# Design review: a minibinder against thiamine-triphosphatase

The target was thiamine-triphosphatase from Ixodidae.

Target sequence: MAAAELPTCCREVERKFKVPPDIQRRLLALGARLVSRKTFVDTYYDTEDYTLCLRDHWLRLRGDDNRNTWELKHRKQGDVSCGPATAYREERGDSQIMATLGEVLHTEGVSRVDDLVADGTLRELAVIKTDRKTYRTPGKVVVDIDETDWGFSVGEIEVVLAESDDGSDFAGAVDRATADIAALSAQLGVDQEGPPQEGKVESYLRLRRPELYNRLVERIWYGRKS

Starting binder: GHTFRMETVNGEPVLLVEADNGDEQLIYEADLDDENRELFRAIRDGDEEIYALMQEFIDVLDEEGVDSYVPANQFFDMFRRFIAER

Here is the predicted structure of the unmutated complex.
């Protein structure tokens, strides 16, 4: 079973899309299968000065079915830009997350993310309840269809890269994943012109924290400026 | 706790695992390797020993708070390990 395992880290390449009304029909027509229906709450945390999100670091506590898991999603400095698809590093668990947070926040002697919340360094940024349906395609690409508690919907086509893909061919693995995602996007008819599709946290911040949203547009989401 | 049952989804046999909050994980026979498929079929065909072991396995995952969604072969690989370690 799961022994006292260290938290895992993975890389994912993903592309968001606006959900058409008949997305289920399109997915089933391509031979995709529904593999999961889940409800979860993501509580995003940041410092008072928004140090994490302004550096494109997204720390969240995901709660589902009596389990709470810390996750950190970010782009490592020097990672290659991949056009309409985005490659992120996702870290889980205190060991890996605190190593990254130590670099960004200069926290010494703290080994647990919960302790940064308890001492007030980290506070709630956003709380997002999501209903997610997950489809697996015959090509092993995953499609998530998310519905939030304020009526926002978004789709995500993703490929999770193996943890060992940090080797010398990471850029090649990202390129192959990007091509697979683009192919599926075209098959689903969800390619869109214009700025990239808004994500859940982007939508939340645009509606609930517009001053911060404008700073994020200026710093990391500048494709959103009109 | 978590429950499980065999279902038919679009003509395909599926092991449905359901959490108390209504979350669902659907495991398709067609996605399984040969070894895991044999265990899947044992559950489908009502093998009393394997069915009871699956219930014990699901209960352990629930009690330990393990994420209920994993790829189909990983789920059954964990189940096989659970059986071997008893």
């Amino acid at each position: 079973m799961a022994a006292a395992e260290l938290p895992t880290c993975c890389r994912e390449v993903e592309r968001k899309f606006k959900v058409p009304p008949d997305i289920q029909r399109r997915l089933l027509a391509l031979g995709a299968r529904l593999v999961s229906r889940k409800t979860f709450v993501d509580t995003y945390y940041d410092t008072e000065d928004y140090t994490l999100c302004l550096r494109d670091h997204w720390l969240r506590l995901r709660g589902d079915d009596n389990r709470n898991t810390w996750e950190l999603k970010h782009r490592k400095q020097g990672d290659v830009s991949c056009g309409p698809a985005t490659a992120y590093r996702e870290e889980r668990g205190d060991s890996q997350i605190m190593a990254t947070l130590g670099e960004v926040l200069h926290t010494e002697g703290v080994s647990r993310v919960d302790d940064l919340v308890a001492d007030g360094t980290l506070r709630e940024l956003a709380v997002i309840k999501t209903d997610r349906k997950t489809y697996r395609t015959p090509g092993k690409v995953v499609v998530d269809i998310d519905e939030t508690d304020w009526g926002f919907s978004v789709g995500e086509i993703e490929v999770v890269l193996a943890e060992s893909d940090d080797g010398s061919d990471f850029a090649g693995a990202v390129d192959r994943a990007t091509a697979d995602i683009a192919a599926l996007s075209a098959q689903l008819g969800v390619d869109q012109e214009g700025p990239p599709q808004e994500g859940k946290v982007e939508s939340y911040l645009r509606l609930r924290r517009p001053e911060l949203y404008n700073r994020l547009v200026e710093r990391i989401w500048y494709g959103r400026k009109s | 706790g978590h429950t499980f049952r065999m279902e038919t989804v679009n003509g395909e046999p599926v092991l449905l695992v359901e959490a108390d909050n209504g979350d669902e994980q659907l495991i398709y026979e067609a996605d399984l390797d040969d070894e895991n498929r044999e265990l899947f079929r044992a559950i489908r065909d009502g093998d009393e020993e394997i069915y009871a072991l699956m219930q014990e396995f699901i209960d352990v995952l629930d009690e330990e708070g393990v994420d209920s969604y994993v790829p189909a072969n990983q789920f059954f690989d964990m189940f096989r390990r659970f059986i071997a370690e008893r």

All structures and binding effects described here were predicted by computation, and none was measured.

## Round 1

Applied to the starting binder, D20→E, F57→W and L61→R were predicted to be binding-neutral. Loop position 20 only grazed target D65 with either acid, and helix positions 57 and 61 made no lasting target contact before or after, which may explain the tolerance. The starting design remained the running best.

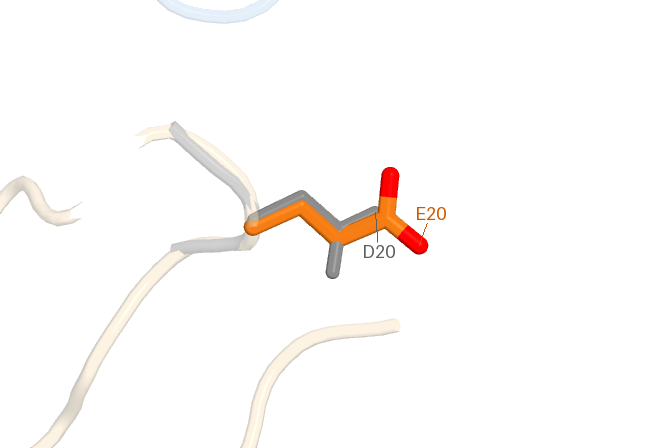
D20→E, with no target residue near enough to draw; close-ups show old side chains in gray, new ones in orange and target residues in blue. Only one of the repeated predictions is pictured each time, with dashes for its possible hydrogen bonds; a bond that most other predictions lack is treated as absent in the text.

## Round 2

Think of D62→E, D67→P and F82→L as neutral for predicted binding. E62 avoided the like-charge approach to target D65, and L82 gained contact with target M1. P67 exchanged a salt bridge to target K38 for packing against target L6. Gains and losses may have cancelled, and nothing was carried forward.

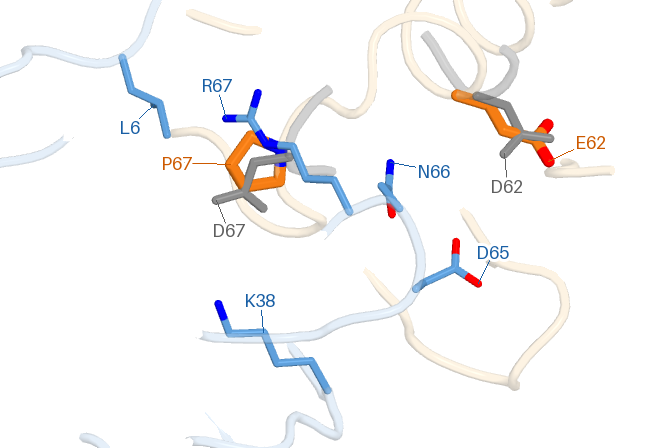
D67→P and D62→E beside target L6, K38, D65 and N66.

## Round 3

With D23→L, A30→Q and G65→A, predicted binding suffered greatly. In the third strand, L23 still rested against target K38, but its nonpolar side chain could not keep the hydrogen bond to the backbone of target T39. Q30 settled against target R33 while binder E12 lost its salt bridge there; A65 stayed peripheral. Either polar loss could have contributed, and the set was dropped.

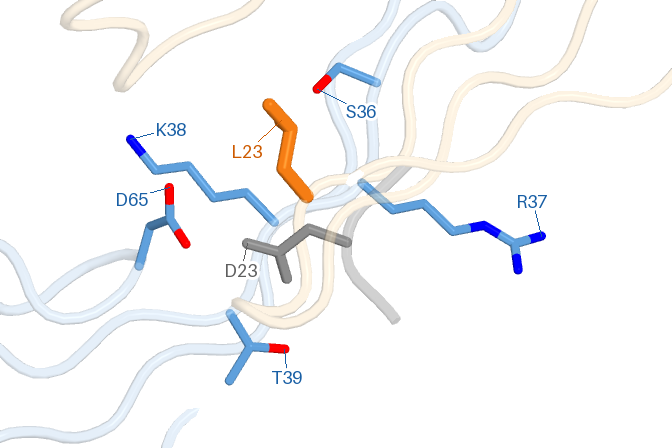
D23→L beside target K38, T39 and D65.

## Round 4

The substitutions were D23→N, V60→A and V66→I, and the modelled hold on the target was tighter. N23 preserved the contacts with target K38 and T39 and added a hydrogen bond to target D65. In a shifted pose, binder N21 and Y69 also bonded to that aspartate. A60 made no lasting contact, and I66 brushed target M1 and R67.

Replacing a negative charge with a neutral hydrogen-bond donor beside an acid was the likeliest explanation, though it was not isolated. All three substitutions entered the running best.

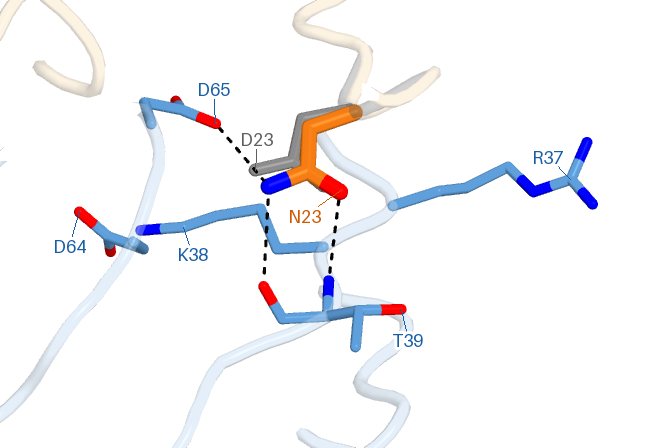
D23→N beside target K38, T39 and D65.

## Round 5

The E64→L, P71→A and R81→H substitutions seemed to hurt predicted binding. A71 largely gave up the proline's packing against target R136, H81 lost a faint contact with target M1, and L64 only skimmed target A2. Binder H2 also came off target D65. Reduced packing may have been the cost, and the running best stood.

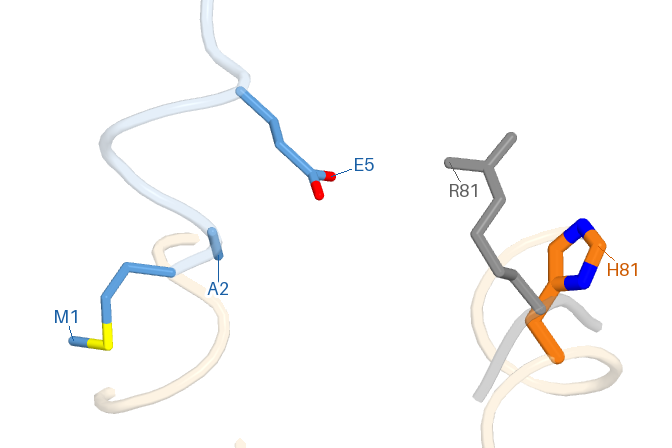
R81→H beside target M1, A2 and E5.

## Round 6

N23→L, L26→F and Y69→H left the predicted hold far looser than in the running best. F26 kept its backbone pairing with target V35 and spread onto target L34 and S36. However, L23 lost the hydrogen bonds to target T39 and D65, and loop residue H69 lost the tyrosine's bond to target D65. Extra packing apparently could not replace this polar network, and the variant was discarded.

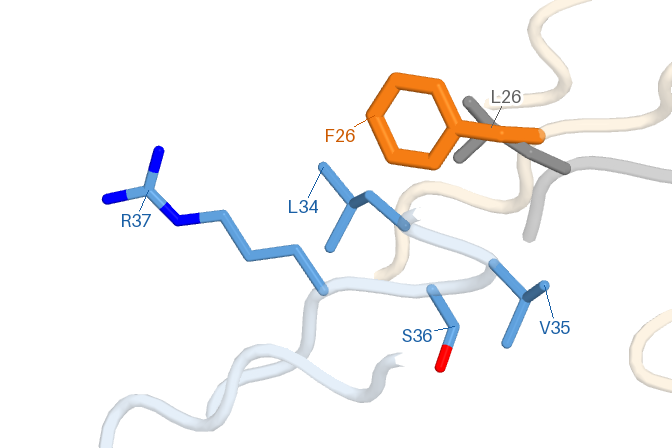
L26→F beside target L34, V35 and S36.

## Round 7

Applied to the running best, N23→M, Y28→E and D67→N strongly disfavored predicted binding. The variant could not be placed reliably, so its contacts were unknown. Methionine lacked the amide that had bonded to target T39 and D65, and glutamate lacked the ring that had lain against target R33. Both ends of the binder's third strand may have been weakened, and nothing was kept.

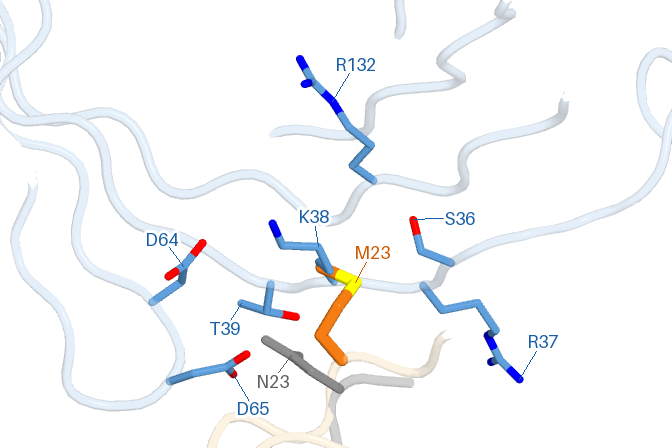
N23→M, overlaid on the earlier design's pose, beside target K38, T39 and D65.

## Round 8

L61→Y, E64→D and I66→M amounted to a large downgrade in predicted binding. None of these positions had firm target contacts before or after, so local chemistry explained little. The pose moved, however, and binder N23 lost its bond to target D65 while Y69 left target K38. The damage may have been indirect, and the set was rejected.

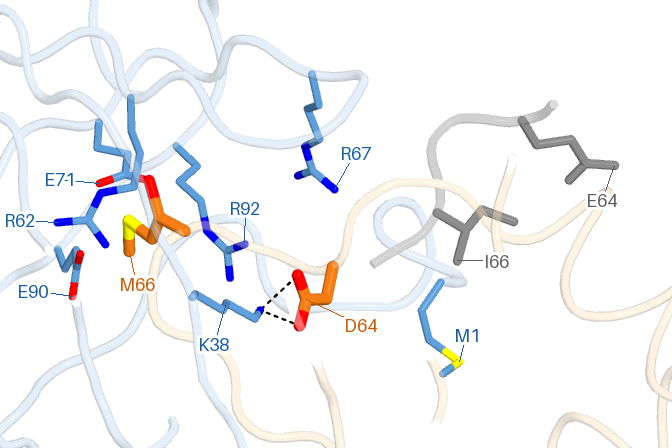
I66→M and E64→D near target M1, R62 and R67, with the old binder overlaid on the new pose.

## Round 9

With E24→L, E64→G and Q74→H, modelled binding suffered. Strand residue L24 retained backbone pairing with target R37 but could not form the glutamate's salt bridge. G64 and H74 made little or no contact. The binder also shifted, separating Y69 from target K38 and D65. A new salt bridge from binder D67 to target R92 apparently fell short of compensating, and the running best was unchanged.

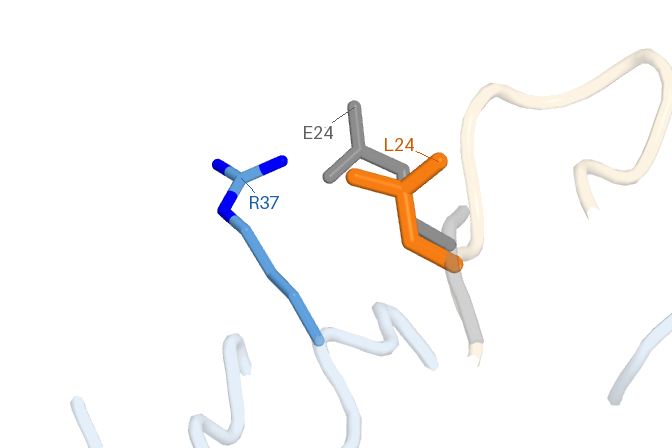
E24→L beside target R37.

## Round 10

The substitutions were N23→W, I66→D and R81→W, and the predicted hold was much looser. W23 leaned on target K38 without the hydrogen bonds to target T39 and D65, and binder N21 switched from target D65 to D64 as the pose moved. D66 and W81 offered almost no contact. Losing the small amide was again a plausible cause, and the variant was set aside.

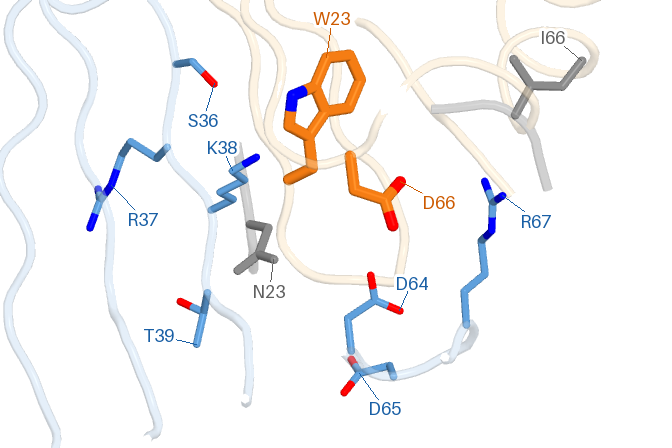
N23→W and I66→D beside target K38, T39, D65 and R67.

## Round 11

The E12→Q, Y28→I and Q74→F substitutions seemed to hurt badly in the prediction. No dependable pose emerged. In the running best, binder E12 had formed a salt bridge with target R33, while Y28 lay against that arginine and bonded to the backbone of target L34; Q74 had no lasting contact. Removing the charge and the tyrosine together may have undone this patch. None was retained.

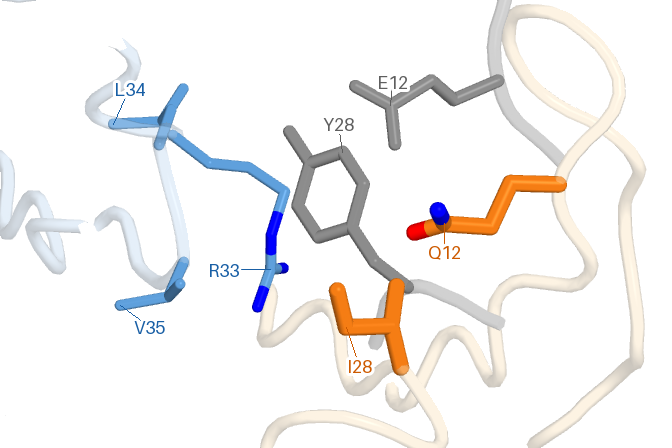
Y28→I and E12→Q beside target R33, L34 and V35.

## Round 12

E64→V, G65→R and E85→W left the computed hold much looser than in the running best. Loop residue R65 reached target L6 and K38, while V64 and W85 contributed little contact. The pose shifted, and binder Y69 lost target K38 and D65. Glycine may have allowed a loop shape that supported those contacts, though no round isolated it. The set was dropped.

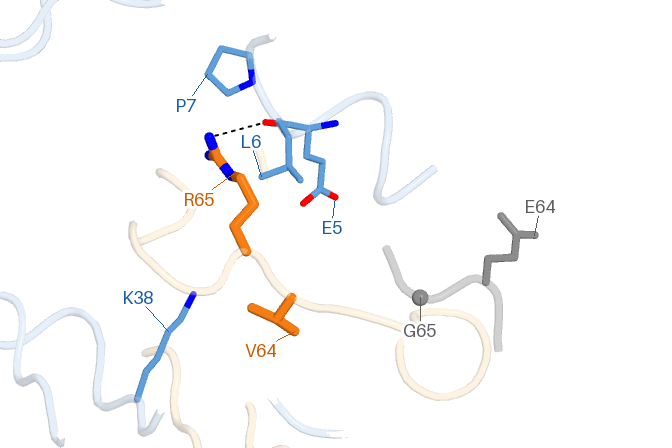
G65→R and E64→V near target L6 and K38, with the old binder overlaid on the new pose.

## Round 13

Applied to the running best, Q25→F, Y28→W and I66→V were predicted to disfavor binding. W28 reproduced the tyrosine's contacts with target R33 and L34, while V66 lost the isoleucine's faint ones. In a shifted pose, F25 lay against target K38, binder Y69 left that lysine, and N23 lost its bond to target D65. The new ring at 25 may have competed with Y69. The running best stood.

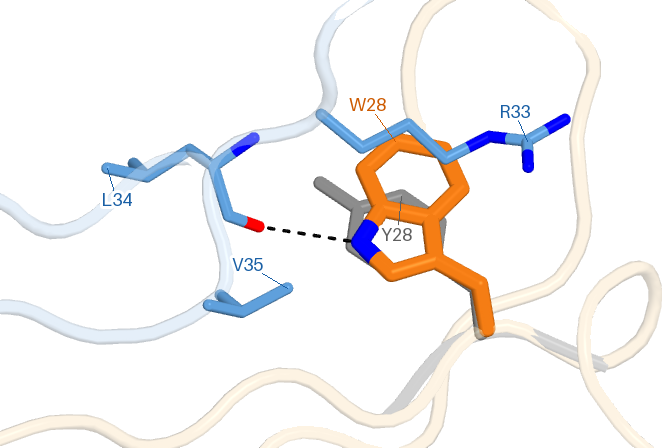
Y28→W beside target R33, L34 and V35.

## Round 14

Think of H2→Y, R44→K and Y51→A as an upgrade to predicted binding. In the first strand, Y2 hydrogen-bonded to target D65, where histidine had only packed in the running best. Binder D62 also gained hydrogen bonds to target N66, and F82 met target M1.

Tyrosine's longer reach and hydroxyl donor plausibly suited the aspartate. Helix positions 44 and 51 made no lasting target contact, although indirect effects could not be excluded. All three substitutions joined the running best.

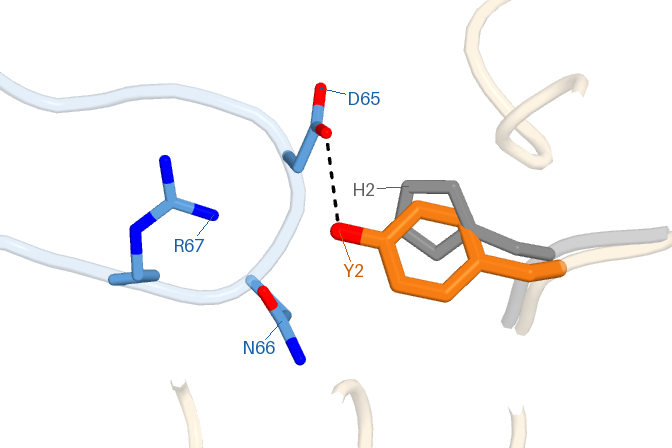
H2→Y beside target D65, N66 and R67.

## Round 15

With V9→I, N21→S and L61→A, predicted binding suffered sharply. S21 still bonded to target D65, and position 9 stayed out of contact. A61 lost light contacts with target M1 and N66, while binder D62 and Y69 lost their bonds to target N66 and D65, respectively. Leucine may have helped position this region, although round 1 had tolerated arginine there in the starting design. Nothing was carried forward.

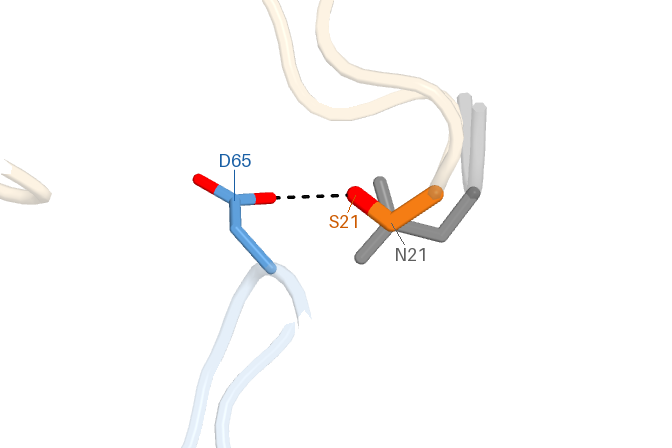
N21→S beside target D65.

## Round 16

The substitutions were Y28→H, L61→N and E85→Q, and the modelled hold was far looser. H28 maintained the contacts with target R33 and L34, but N61 lost touch with the target and Q85 left target A2. As the binder shifted, its N21 and D62 lost hydrogen bonds to target D65 and N66, respectively. These scattered losses implicated no single substitution, and the variant was discarded.

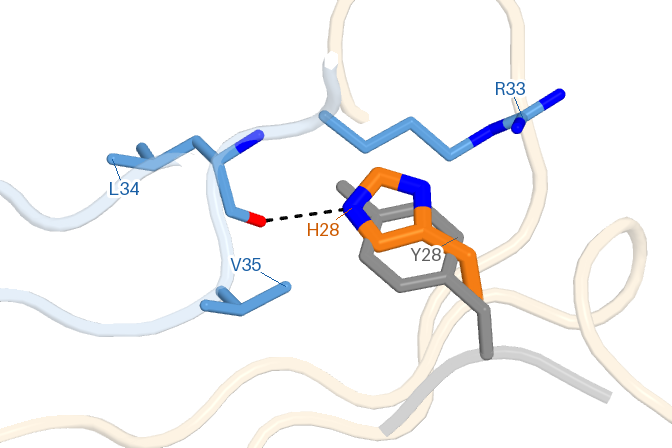
Y28→H beside target R33, L34 and V35.

## Round 17

The A19→L, E24→A and E64→L substitutions seemed to hurt computed binding. A24 kept its backbone bond to target R37 but lost the salt bridge, echoing round 9. Both new leucines merely grazed the target. Binder E18 picked up a salt bridge to target R37, so the broken bonds between binder D62 and target N66 may also have mattered. The set was not kept.

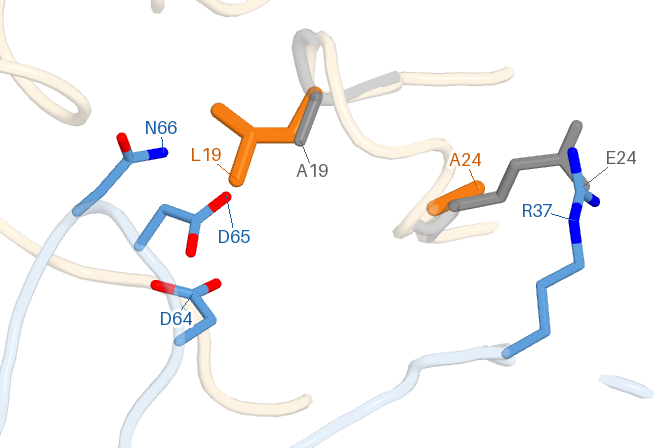
E24→A and A19→L beside target R37, D65 and N66.

## What the predictions favored

The best design came from round 14 and was predicted to bind far better than the start. It carried H2→Y, D23→N, R44→K, Y51→A, V60→A and V66→I.

Final binder: GYTFRMETVNGEPVLLVEADNGNEQLIYEADLDDENRELFRAIKDGDEEIAALMQEFIDALDEEGIDSYVPANQFFDMFRRFIAER

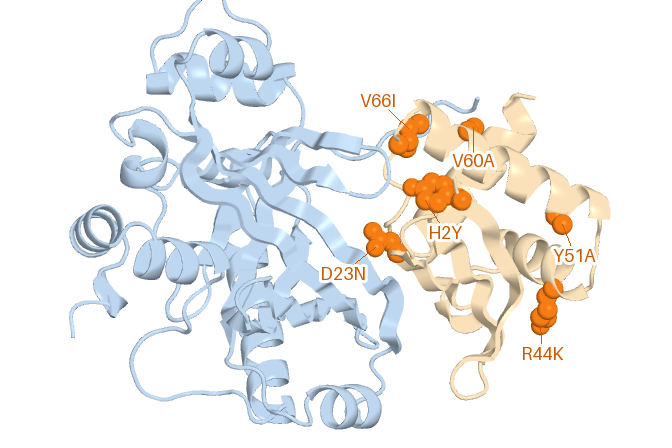
The final complex, with the target in pale blue, the binder in pale orange and side chains changed from the start as orange spheres.

The predictions favored a binder strand paired with the target's, through backbone bonds from E24 to target R37 and from L26 to target V35. An acid at 24 added a salt bridge. Target R33 was met by binder acids E12 and D31 and by Y28, which combined an aromatic ring with a hydrogen-bond donor. Tryptophan and histidine kept the tyrosine's contacts, but appeared only in variants predicted to bind less well.

Around target D65, the preference was for neutral donors: binder Y2, N21, N23 and Y69. N23 also bonded to the backbone of target T39. Binder D62 and D67 engaged target N66 and R67, respectively, while I66, V70, R81, F82 and E85 covered the target's N-terminal loop.

Because substitutions always came in groups, the cautions were inferences. The predictions argued against hydrophobic residues at binder positions 23 and 24, against removing the ring at 28, and against remodelling positions 61 to 66 in ways that pulled the donors off target D65. New packing generally did not make up for lost hydrogen bonds and salt bridges.